The target was an Imm30 family immunity protein from Pseudomonas, possibly a single domain of it, and the binder was a 63-residue helical minibinder.

Target sequence: MPSNSFVNIIDRLSEVISNRPADMAKVVDEGVFELSQLGEPSAAKFLLPLLDDGCPHHECMFSIIHAAEAAPLDAYVADLLAVYPTIVASNPEWASIVLLRVLNSDAAREIIVKALRESDKPTKDAVAYIASKINERSPEFMSKTMGVLLAART

Starting binder: MTAEQKAALFKAFDQVYEEDPNADTEEVIRRAAELSGESEELAREALDAMGAGLLRILRKLRN

Folding the sequences together gives this model.
């Protein structure tokens, strides 16, 4: 269970991403740094839902992704899959980027393929939907999406 | 890299791809450095950390 300090920082980040104040980039940068000092093992579970397809500050979105990816790889993948149906439903563009970053790493791709086989139907469906959309728009990634597409059918 | 430098570079990357969705990596770096006022070395560092192919994918998903 994350600390009160961690939750307070997440709430602050959520507020600034929604309100988009002039100093948003500074607040996000400082917030991500503060979170990194807390060492929360499930940070990605709370960070990834902050992603917002409507946010014009892409650097802030990538800062959130990078902070989430700082977790140990297997923990990151587990947390990503746990929240993946939610982020696909509301923010499919960032869900696609996050998945591709995993698939572009041989080690991470192997872990997510194995984890997805054990995932529930909504999670398998969410990954398959995004992987298929990636293939439609960027066929050059088919060698990297094939494993999760196959795993989602099991 | 400061938060201000990162914001300026990412805004420049978005502008370059808006104007030319098929811009190659070296062109993106050169133009982003010009637009942001940052060095090409810093622009390359920022683009590498993001994953250059991923920015192009983001554009394709929106179209």

The site was a mostly helical surface of the target, where the rings of H58, F62, H66, W94 and F141 and the aliphatic I97 and L100 lay among charged residues such as D29, E93, R101, R137 and E140. All binding effects described here came from predicted structures, not from laboratory measurements. Each mutant was built on and compared with the reference, the best design up to that point.

Under K6R, F10W, R56G and I57V, predicted binding was worse than for the starting binder. Neither sequence could be placed on the target with confidence, so contacts could not explain the difference. The mutations enlarged two side chains in binder helix 1 and shortened two in helix 4, where glycine may also have destabilized the helix.

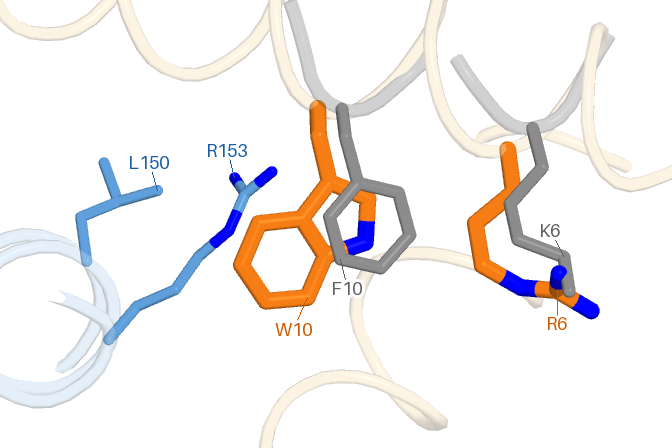
F10W and K6R near target L150 and R153, with the old binder laid onto the new pose, old side chains in gray, new ones in orange and target residues in blue. Each close-up shows one of several predicted models, with close polar atoms joined by dashes; the text follows the consensus of the predictions, so the two can differ.

The mutant carrying L58Y and K60H was predicted to associate with the target less readily than the reference. Both mutations put rings into binder helix 4, replacing a branched hydrophobic side chain and a flexible positive one. The binding pose remained uncertain, and neither could be singled out.

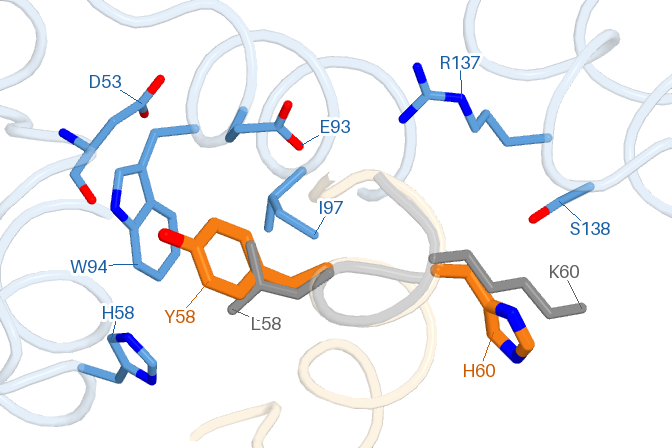
L58Y and K60H with target D53, H58, E93, W94, I97, R137 and S138.

A7F, D14N, R56K and R62E together appeared to impair binding in the model. They added bulk and removed a negative charge in binder helix 1, and swapped one basic residue and reversed another's charge in helix 4. Again there was no reliable pose to interpret, and the starting binder remained the reference.

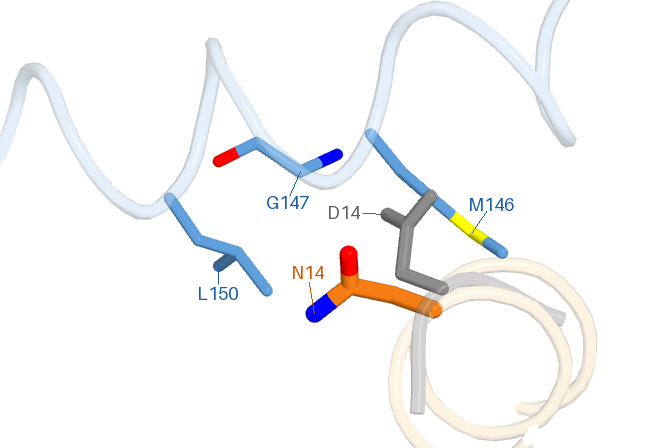
D14N near target M146, G147 and L150, with the old binder laid onto the new pose.

V28T and A49F, applied to this binder, yielded a tighter predicted binder, now with a defined pose. In binder helix 3, the new F49 packed against target F62, S63 and H66, and its backbone hydrogen-bonded to H66. Binder T28, in helix 2, made no consistent contact. A phenyl ring can cover aromatic neighbors that a methyl group cannot reach, so F49 was the likelier contributor, although the mutations were not separated here. This mutant became the reference.

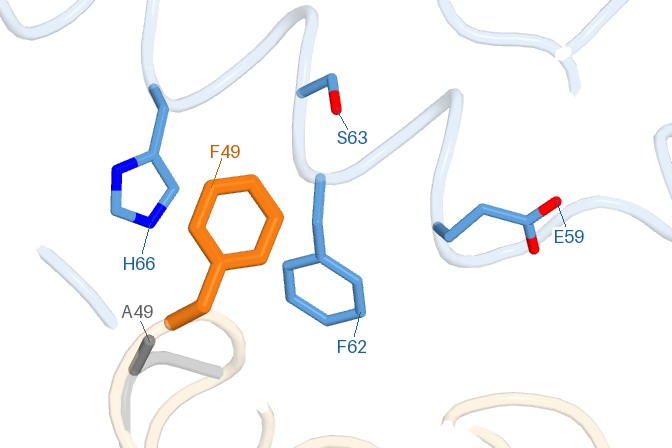
A49F with target E59, F62, S63 and H66.

Predicted binding under R59H was greatly improved. Neither residue at this position in binder helix 4 kept a steady contact with the target, but the interface rearranged nearby. Binder D14 gained packing against target H58, and binder L55 against target F62, while binder L54 left target F62 and I97, and binder L61 left target K133. The effect seemed indirect, perhaps a change in how the helix sat, and the contacts did not reveal its cause. R59H was carried forward.

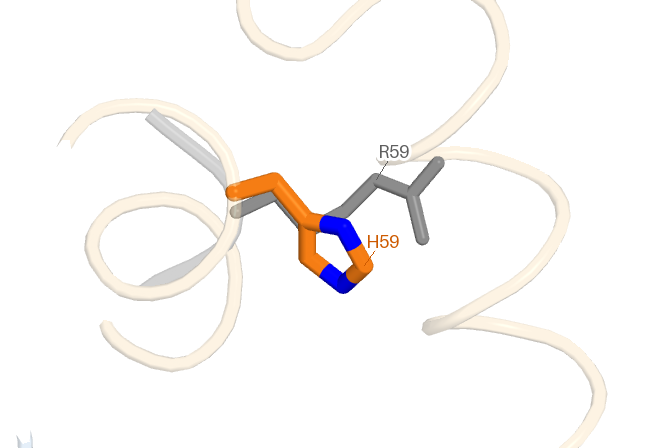
R59H, with no target residue near enough to draw.

Under K60R, predicted binding was essentially unaffected. In binder helix 4, K60 had formed a salt bridge with target E140 and a hydrogen bond from its backbone to target R137. Arginine kept the salt bridge and traded the backbone bond for one to target S138. Either long, positive side chain apparently suited this acidic partner, and the reference kept its lysine.

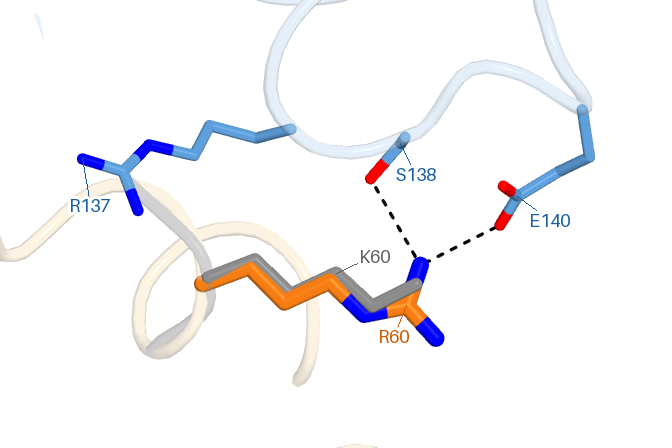
K60R with target R137, S138 and E140.

The L55F and L61S mutant was predicted to associate far less readily than the reference. Binder F55 packed on target H58 and F62, as the leucine had. Binder L61 had rested against target E93 and R137, whereas the short, polar serine only grazed R137. Binder I57 picked up contact with R137, but binder K60 lost its backbone bond to it, binder R62 lost its salt bridge to E93, and binder A3 left target A25. This suggested that L61 helped seat the end of helix 4, though the added bulk at position 55 could also have contributed.

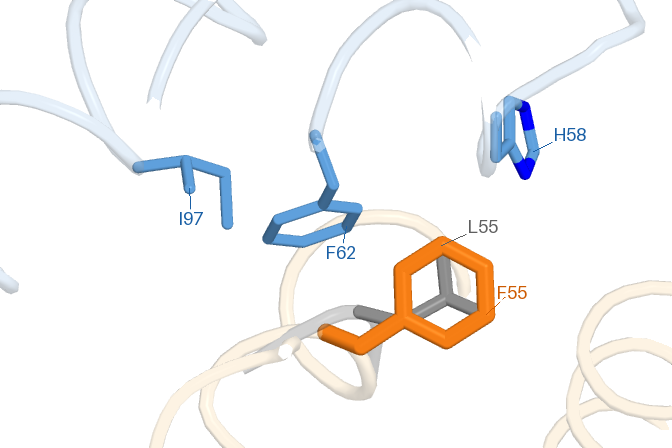
L55F with target H58, F62 and I97.

D24E appeared to have no real effect on predicted binding. The position lay in a binder loop, and neither residue touched the target consistently. Lengthening a side chain there while keeping its charge would be expected to matter little. The reference was unchanged.

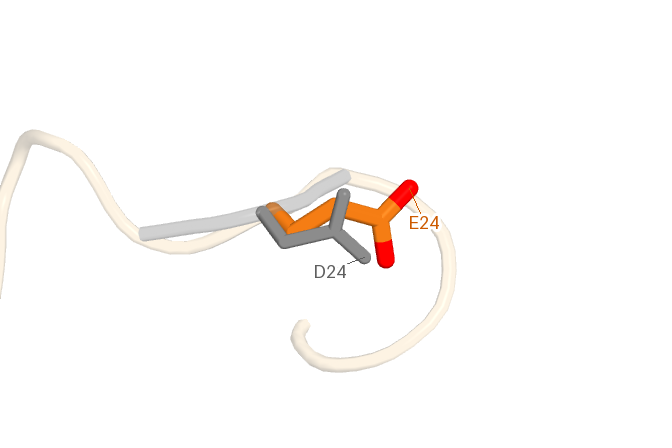
D24E, with no target residue near enough to draw.

D14Q and L61F yielded a much looser binder in the prediction, with no dependable pose. Binder D14, in helix 1, had packed against and hydrogen-bonded to target H58, and glutamine changed both its reach and its charge. At binder position 61, a rigid ring replaced the leucine lying against target E93 and R137. Either could have spoiled the fit, since two separate parts of the interface changed at once.

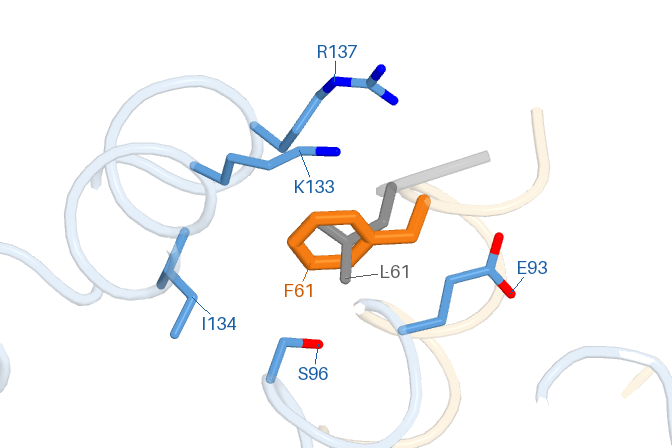
L61F with target E93, S96, K133, I134 and R137.

Predicted binding under F49Y, M50D, L54Y and K60L was impaired. In binder helix 3, Y49 kept only a faint contact with target H66. Binder M50 had packed on target F62, with its backbone bonded to target R101; aspartate lost both and made a backbone bond to H66 instead. In helix 4, Y54 retained the leucine's contacts with target L100 and R101, lost F141, reached F62 and I97, and hydrogen-bonded to N104. Binder L60 kept the backbone bond to target R137 but could not pair with E140. The salt bridge from binder K6 to target D29 also disappeared, as did binder L61's packing on target E93. The tyrosine's new contacts evidently did not offset the combined losses.

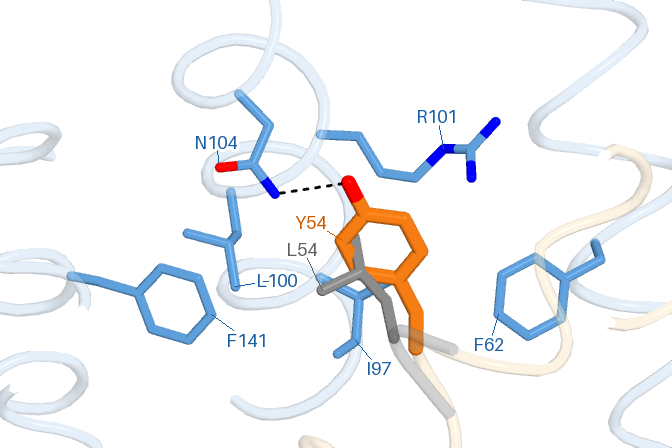
L54Y with target F62, I97, L100, R101, N104 and F141.

Under F10M and M50L, predicted binding was far worse. Yet the partners barely changed: binder M10, in helix 1, still packed on target H58, E59 and F62, and binder L50 kept the methionine's packing on F62 and backbone bond to target R101. Binder F49 did lose touch with target S63. The contacts hardly explained so large a drop. Possibly a flat ring at position 10 and an unbranched chain at 50 fitted around F62 more closely than their replacements.

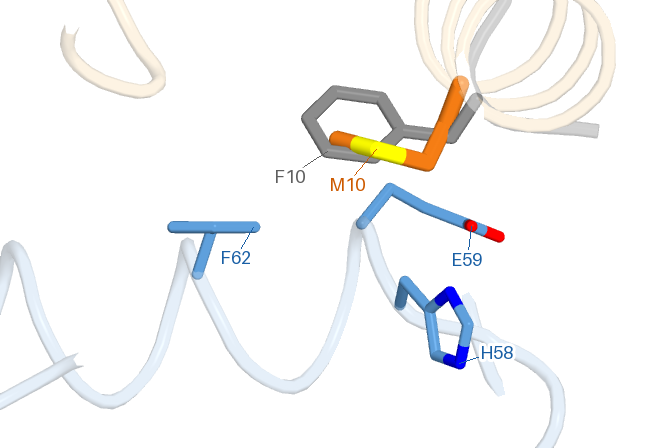
F10M with target H58, E59 and F62.

The G51P mutant was predicted to associate far less readily than the reference. G51, in the loop between binder helices 3 and 4, had only brushed target R101 and N104. Proline packed on R101, but neighboring binder M50 lost its backbone bond to that residue. Binder L54 also came off target L100, and binder A7 off target E59. Glycine allows backbone angles that proline forbids, so the mutation probably distorted the turn that positioned both helices.

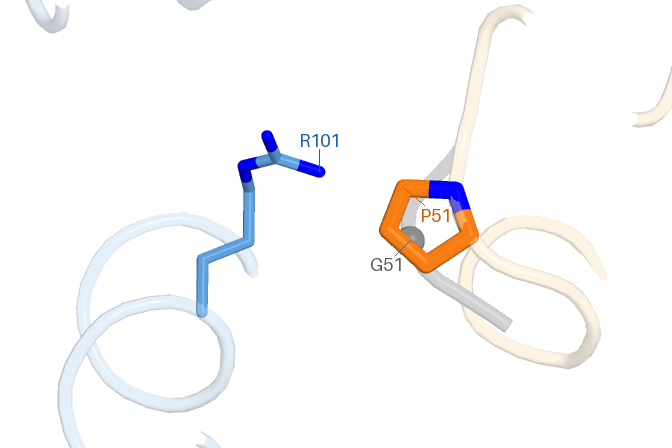
G51P with target R101.

L58H appeared to impair binding severely in the model. In binder helix 4, L58 had packed against target H58, E93, W94 and I97. The new histidine retained these partners and added a hydrogen bond to W94, while binder L54 gained contact with I97. However, binder L55 came off target F62, and binder L61 off E93. A polar ring in this partly hydrophobic spot probably paid a price for shedding water and fitted less well, which the extra hydrogen bond did not repay.

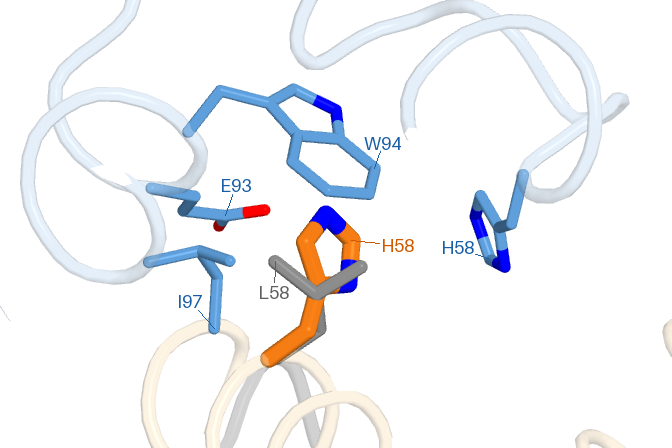
Binder L58H with target H58, E93, W94 and I97.

F49A yielded a much looser predicted binder. The binder's phenylalanine had packed on target F62, S63 and H66, with backbone bonds to H66 and R101, but alanine scarcely reached H66. The pose shifted, binder M50 lost its hold on target F62 and R101, and binder A3 left target A25. Made alone, this reversion showed that the design depended on F49, probably as an anchor for the end of helix 3.

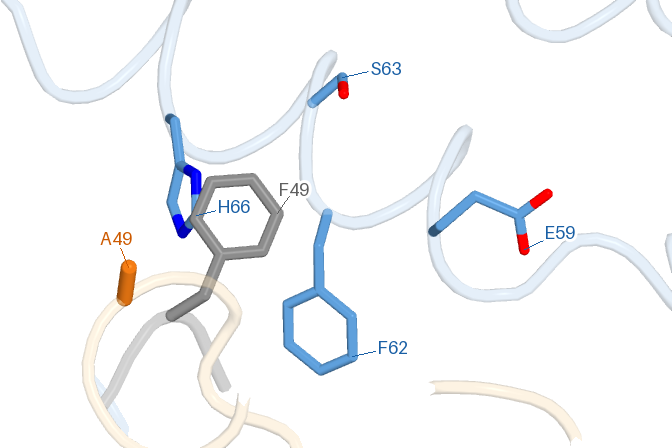
F49A with target E59, F62, S63 and H66.

Predicted binding under F10H, G51A, L54E and I57S was heavily impaired, and the pose became uncertain. Binder F10 had lain against target H58, E59 and F62, binder L54 against target L100, R101 and F141, and binder I57 against target I97, L100 and F141. Making them polar or charged probably removed much of the hydrophobic interface, while alanine may have constrained the turn at G51. Their separate shares could not be determined.

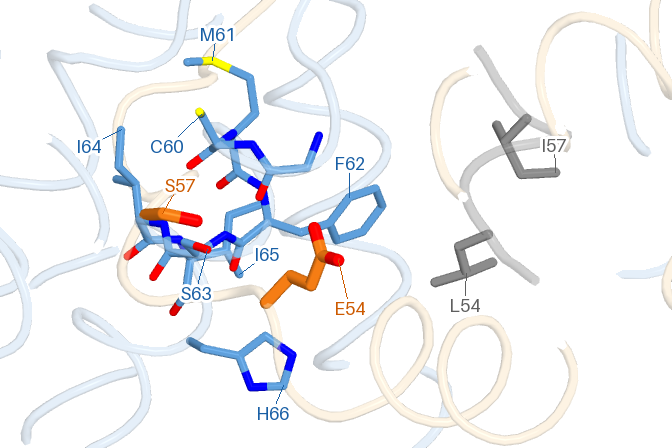
L54E and I57S with target E59 through H66, with the mutant laid onto the earlier design's pose.

Under T25D, A32V, L47H and K60R, predicted binding was better. Binder positions 25 and 32 in helix 2 and 47 in helix 3 had no steady target contact before or after. Binder R60 kept the salt bridge to target E140 and the backbone bond to R137, and added a hydrogen bond to S138, while binder L58 lost contact with target E93 and I97. Because K60R alone had been neutral, the gain probably involved the other mutations, perhaps through the binder's own fold, but the contacts did not establish how. This mutant became the reference.

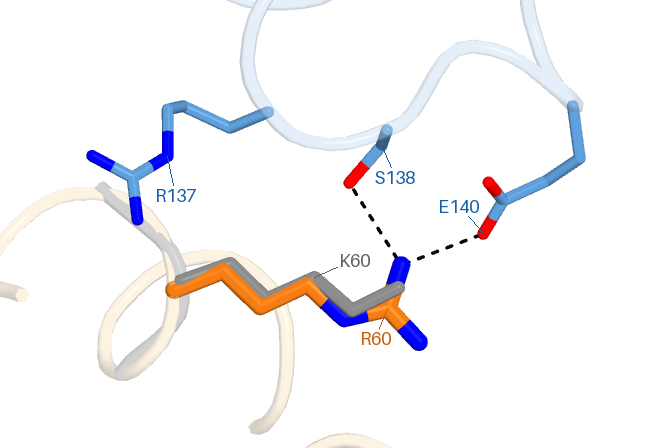
K60R with target R137, S138 and E140.

The best design overall carried T25D, V28T, A32V, L47H, A49F, R59H and K60R. It was predicted to bind far better than the starting binder, with a confidently modelled interface.

Final binder: MTAEQKAALFKAFDQVYEEDPNADDEETIRRVAELSGESEELAREAHDFMGAGLLRILHRLRN

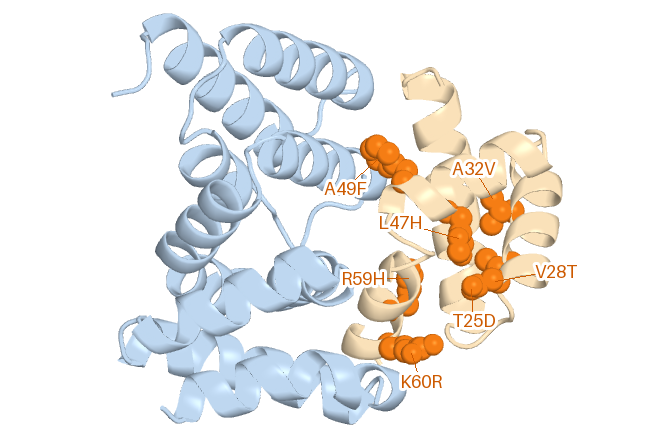
The final complex, with the target in pale blue, the binder in pale orange and side chains that differ from the start as orange spheres.

For this target, the predictions favored a hydrophobic center built around target F62, covered by binder F10, F49, M50 and L55. Binder L54, I57 and L58 extended it over target L100, I97, F141 and W94, and binder L61 lay against target E93 and R137. Single mutations gave the clearest support for phenylalanine at binder position 49, leucine at 58, glycine in the turn at 51, and histidine over arginine at 59, despite its lack of direct contact.

Around that center, the favored design had complementary polar groups: binder K6 for target D29, binder D14 for target H58, binder R62 for target E93, and lysine or arginine at binder position 60 for target E140. The backbone of binder residues 49 and 50 bonded to target R101. The predictions argued against shrinking F49, putting proline in the turn, or placing polar residues on the hydrophobic face, even where that added a hydrogen bond. Hydrophobic swaps at binder positions 10, 50, 55 and 61 also fared poorly, although these were tested only in combinations.